# Tuning a minibinder against an Advenella acyl-CoA dehydrogenase

The target is an acyl-CoA dehydrogenase from Advenella, or possibly one domain of it. The site is a mostly helical, leucine-rich surface with polar edges.

Target sequence: MPYDDELLLDPVRRFLDEQCTLATLRAATQTAEAGCRAAPRRHAGLWSQICQLGWPRLLVAEKQDGIGMDMIDAVGLMELAGRALLPLPLGYWMSSLALLTRLAPQSPFTKAIEADMLAGSLVGYALNENGGPIFVPYCLDASPLITLHYADGIVQARRGAGMEGRPGVDPLIDSAWLPAGQWQTGEDFSCDLVGWETFDLRTRLLLAAELLGVASRALELATDYARQRRQFGHSIGHFQAIKHRLAQDWMNLDNARLLIAKAAEELAFGDASPEHADADHNKGKTAACNGAGQACHAQCSLLVMLAEHATQQAADIAVRNALQVHGAMGMTWECDVHFYLKRVHFLGAIMRRRYTAADRLQQIWQLSETQMAVD

Starting 73-residue binder: SKKEILIKVFLNFFEDFDEESLVELYDNGDFESDDEAIDILFGDDDDDDDDEYKKKKIFLAFFKAIKSILDKA

Binder helix 1 lies along target residues I364 to T370, while helix 4 crosses L258, L259 and L306 and reaches H309. All structures and binding effects here are computed, not measured. Each mutant is built on and compared with the incumbent, the best design so far.

## The end of helix 4 and the flank of helix 1

Think of L70F+K72A as a large predicted downgrade to binding. Binder L70 rests on target I364, whereas F70 meets L361. Position 72 has only glancing contacts either way. Helix 1 also loses its contacts with target L367 through V9 and N12, so the ring may be upsetting how both helices sit, though the two changes aren't separated.

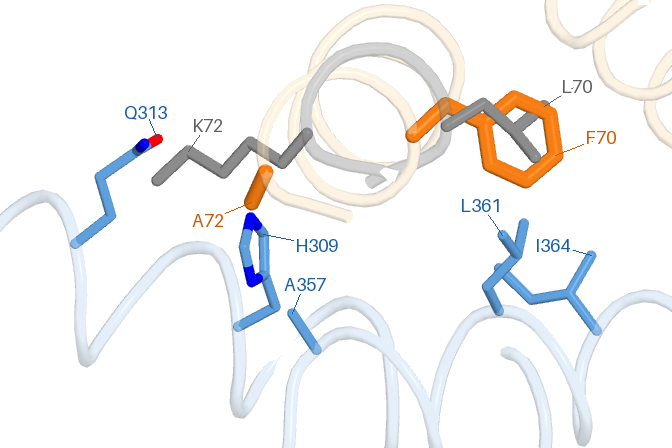
L70F+K72A near target H309, L361 and I364, with old side chains gray, new ones orange and target residues blue. The close-ups each come from a single predicted structure, whose polar contacts are dashed; the text goes by what most predictions agree on, which may be fewer bonds.

With N12K+K57R in place, the binder is predicted to hold the target more tightly. K12 keeps the asparagine's hydrogen bonds to the target backbone at L367 and T370. Where K57 only grazes target N255, R57 hydrogen-bonds to it, forms a salt bridge with D254 and lies against L258. Arginine's broad guanidinium group suits those neighbouring polar partners, making it the likelier contributor. This pair becomes the incumbent.

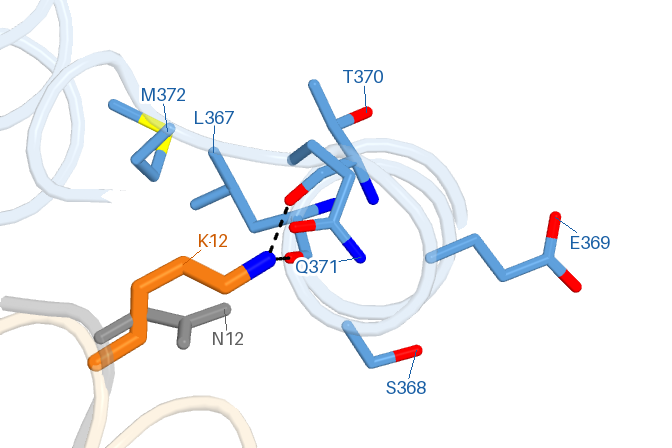
N12K beside target residues L367 to M372.

## The middle of the interface and its rim

Put simply, E15M+A65L is expected to make the binder stick far less tightly. M15 finds target T286, where the glutamate has no lasting partner, and L65 adds A310 to the alanine's contact with L306. Yet binder S68 loses its hydrogen bond to target H309. My reading is that leucine props helix 4 away from the surface.

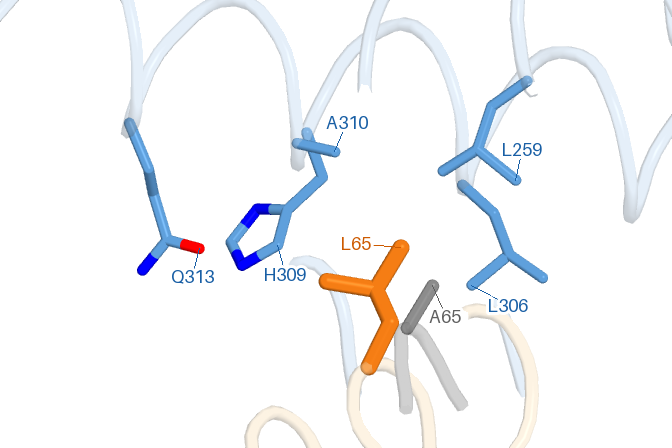
A65L among target L259, L306, H309 and A310.

Think of K8Y as a downgrade to modelled binding. The lysine just brushes target S368, while tyrosine leans on both S368 and Q371. Meanwhile binder V9 loses S368, and K12 loses its hydrogen bond to the T370 backbone. The large ring seems to gain its contacts at its neighbours' expense.

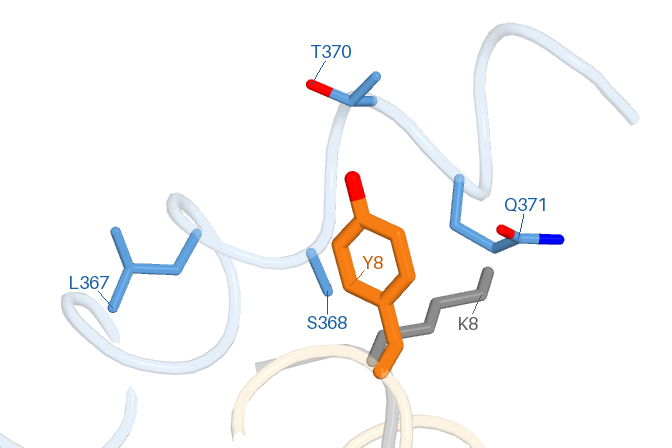
K8Y next to target S368 and Q371.

Once I66M is in, the binder is expected to bind about as before. Both side chains touch target L306, so this spot apparently accepts either a branched or a flexible hydrophobe. Binder K8 gains a hydrogen bond to the S368 backbone and S68 sits less snugly against H309, but the incumbent stays.

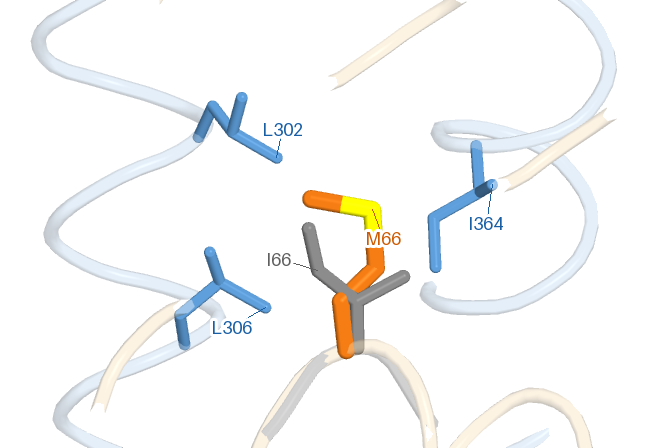
I66M with target L302, L306 and I364.

## Helix 4 along D254 to L306

Put simply, K54A+A65L makes the predicted grip far weaker. In the incumbent, K54 touches target L258 and A65 touches L306. The mutant can't be placed on the target reliably, so there are no new contacts to read. Both mutants containing A65L fare very badly, which suggests position 65 is short of room, although that change is never tested alone.

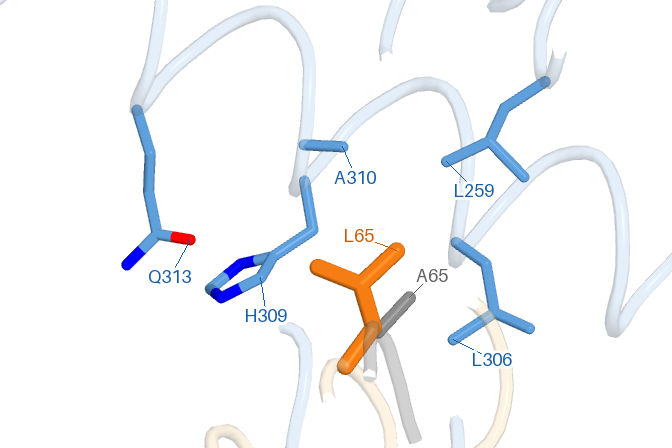
A65L with target L306, H309 and Q313.

Think of R57P+A73G as a step down in computed binding. Proline gives up the arginine's links to target D254 and N255 and only skims L258, while G73 nearly lets go of L361. The binder settles in a different position, with F13 leaving A298 and F14 leaving L303. Proline and glycine are also poor helix formers, which may add to the cost.

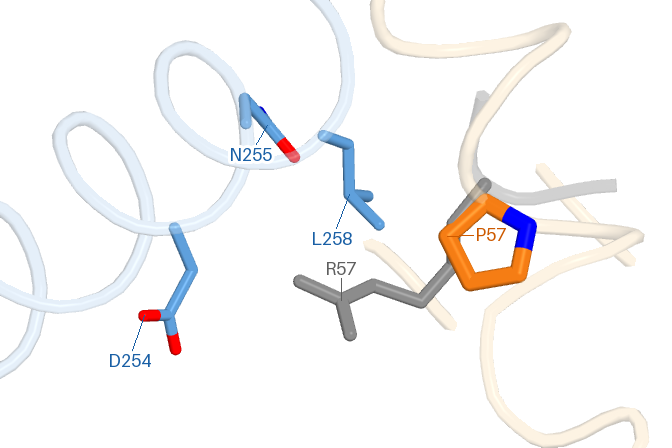
R57P facing target D254, N255 and L258.

With V9L+R57M, the model has the binder binding more loosely. L9 adds target I364 to the valine's contacts with L367 and S368. M57, however, can't form the D254 salt bridge and hardly reaches N255 or L258. Since methionine is comfortable in a helix, the lost polar contacts are a plausible common cause for both arginine replacements.

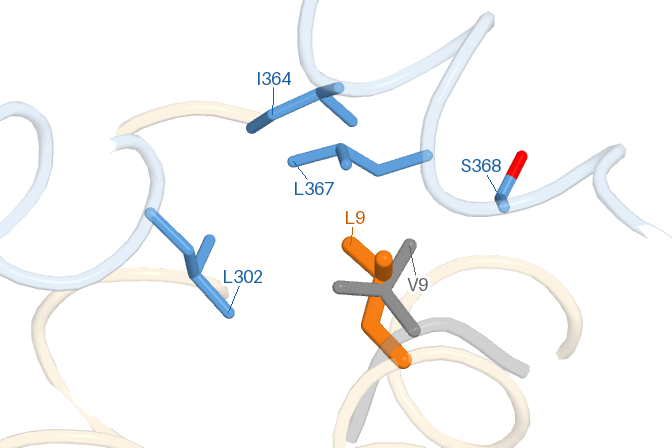
V9L among target L302, I364, L367 and S368.

Put simply, I5A+I58T should make the binder stick more tightly, going by the prediction. Position 5 trades target S368 for W365, and binder K8 regains S368. T58 keeps the isoleucine's contact with L258 and adds K262. Smaller side chains may let the helices settle closer, and threonine suits a partly polar edge, but neither change can claim the credit alone. Both join the incumbent.

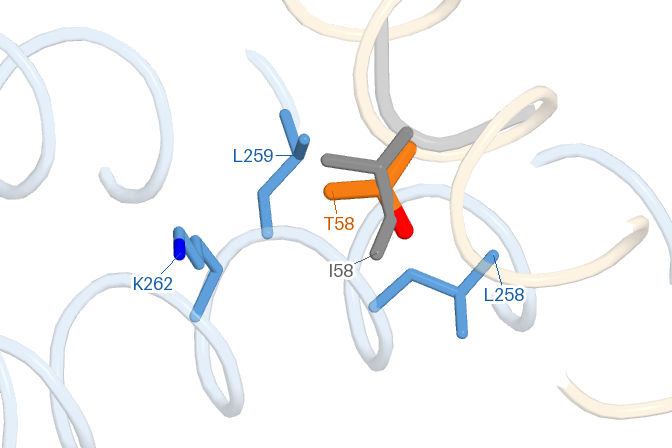
I58T beside target L258, L259 and K262.

Think of F62I as a predicted upgrade to binding. Isoleucine keeps the phenylalanine's contacts with target L259, L303 and L306 and drops K262. Elsewhere, binder F14 moves from L303 to L302 and S68 nestles against H309 again, while T58 loses L258 and I69 loses I364. A compact aliphatic side chain probably fits this leucine cluster better than a rigid ring. The change is carried forward.

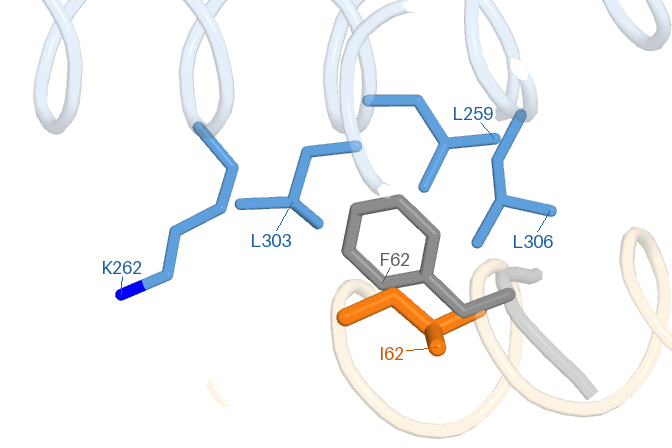
F62I among target L259, K262, L303 and L306.

## Polar edges and binder loops

Once K12N+S68D is introduced, predicted binding is much the same. K12, by now touching target T370 and making a backbone hydrogen bond to T286, gives way to an asparagine bonded to the T370 backbone. D68 keeps the serine's hydrogen bond to H309 but not to Q313, which binder K72 picks up. The incumbent stays, and this tolerated reversal at 12 hints that R57 drives the earlier gain.

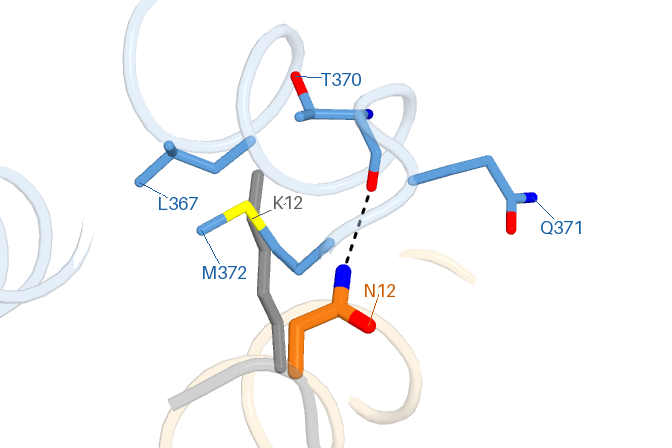
K12N near target L367, T370 and Q371.

Put simply, D47N leaves the binder sticking about as before in the model. Neither side chain at this loop position has a consistent target partner, so removing the charge presumably has little to act on. The change isn't kept.

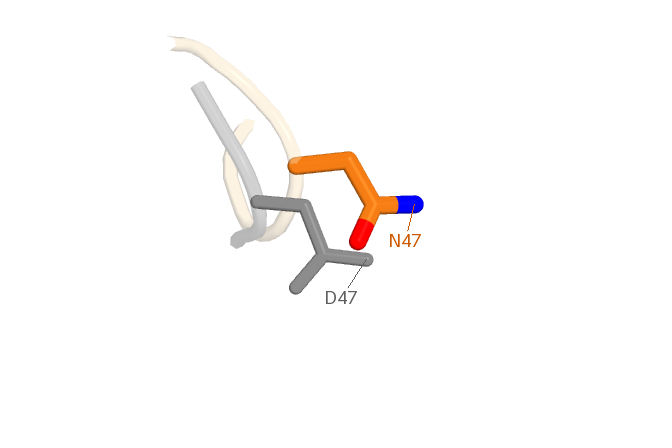
D47N, with no target residue close enough to draw.

## Helix 1 and the loop after it

Think of K8H as neutral for predicted binding. Histidine only brushes target S368, which the lysine now rests against. Binder K12 loses its bond to T286, while I69 gains L361 and I364. The lysine stays, but its contact looks dispensable, and this smaller ring seems easier to accommodate than tyrosine.

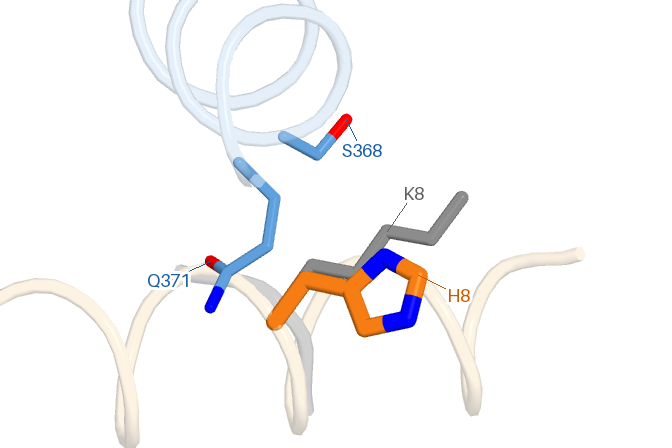
K8H next to target S368 and Q371.

With F13Q+F14S, the binder is expected to hold on more loosely. F13 fills a patch formed by target A298, Q299, L302 and L367, and F14 covers Q299 and L302. Q13 offers just a hydrogen bond to Q299, and S14 has no lasting contact. Binder K12 and E15 also lose their backbone bonds to the target loop at T286 and G284. The rings probably bury this greasy patch and position the neighbouring backbone, so they stay.

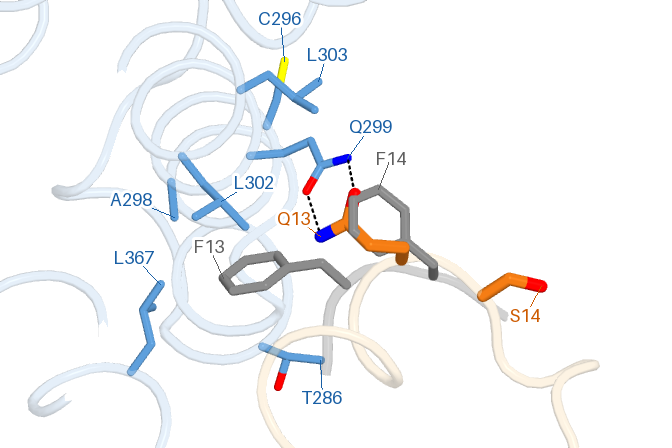
F13Q+F14S near target A298, Q299, L302 and L367.

## What this target wants

The best design overall carries I5A+N12K+K57R+I58T+F62I. It is predicted to bind far better than the start, with a confidently modelled interface.

Final sequence: SKKEALIKVFLKFFEDFDEESLVELYDNGDFESDDEAIDILFGDDDDDDDDEYKKKRTFLAIFKAIKSILDKA

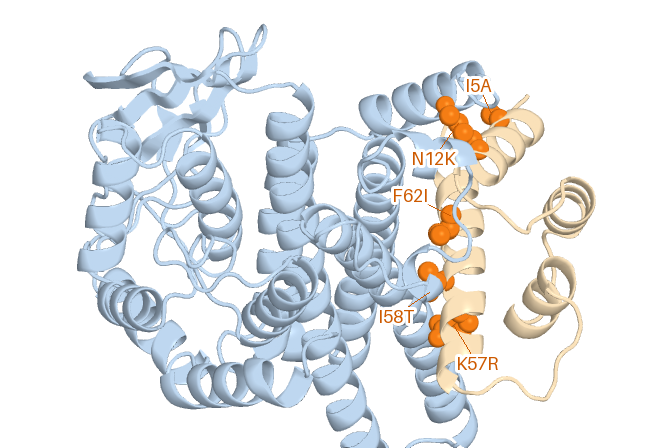
The final complex, with the target pale blue, the binder pale orange and side chains that differ from the start as orange spheres.

The predictions favor a closely fitted hydrophobic centre. That means binder F13 and F14 over target L302 and its neighbours, isoleucine at 62 among L259, L303 and L306, alanine at 65, and isoleucine or methionine at 66. Binder V9, I69 and L70 extend the interface toward target R360 to S368.

At the edges, they favor arginine at binder position 57 facing target D254 and N255, a hydrogen-bonding residue at 68 for H309, and the smaller pair A5 and T58. Position 12 appears to accept lysine or asparagine, and 8 takes lysine or histidine.

They argue against tyrosine at 8 and, with the caveat that these come from paired changes, against extra bulk at 65 or 70, replacing R57, or making 13 and 14 polar. On this surface, a larger side chain that adds contacts of its own often costs its neighbours theirs.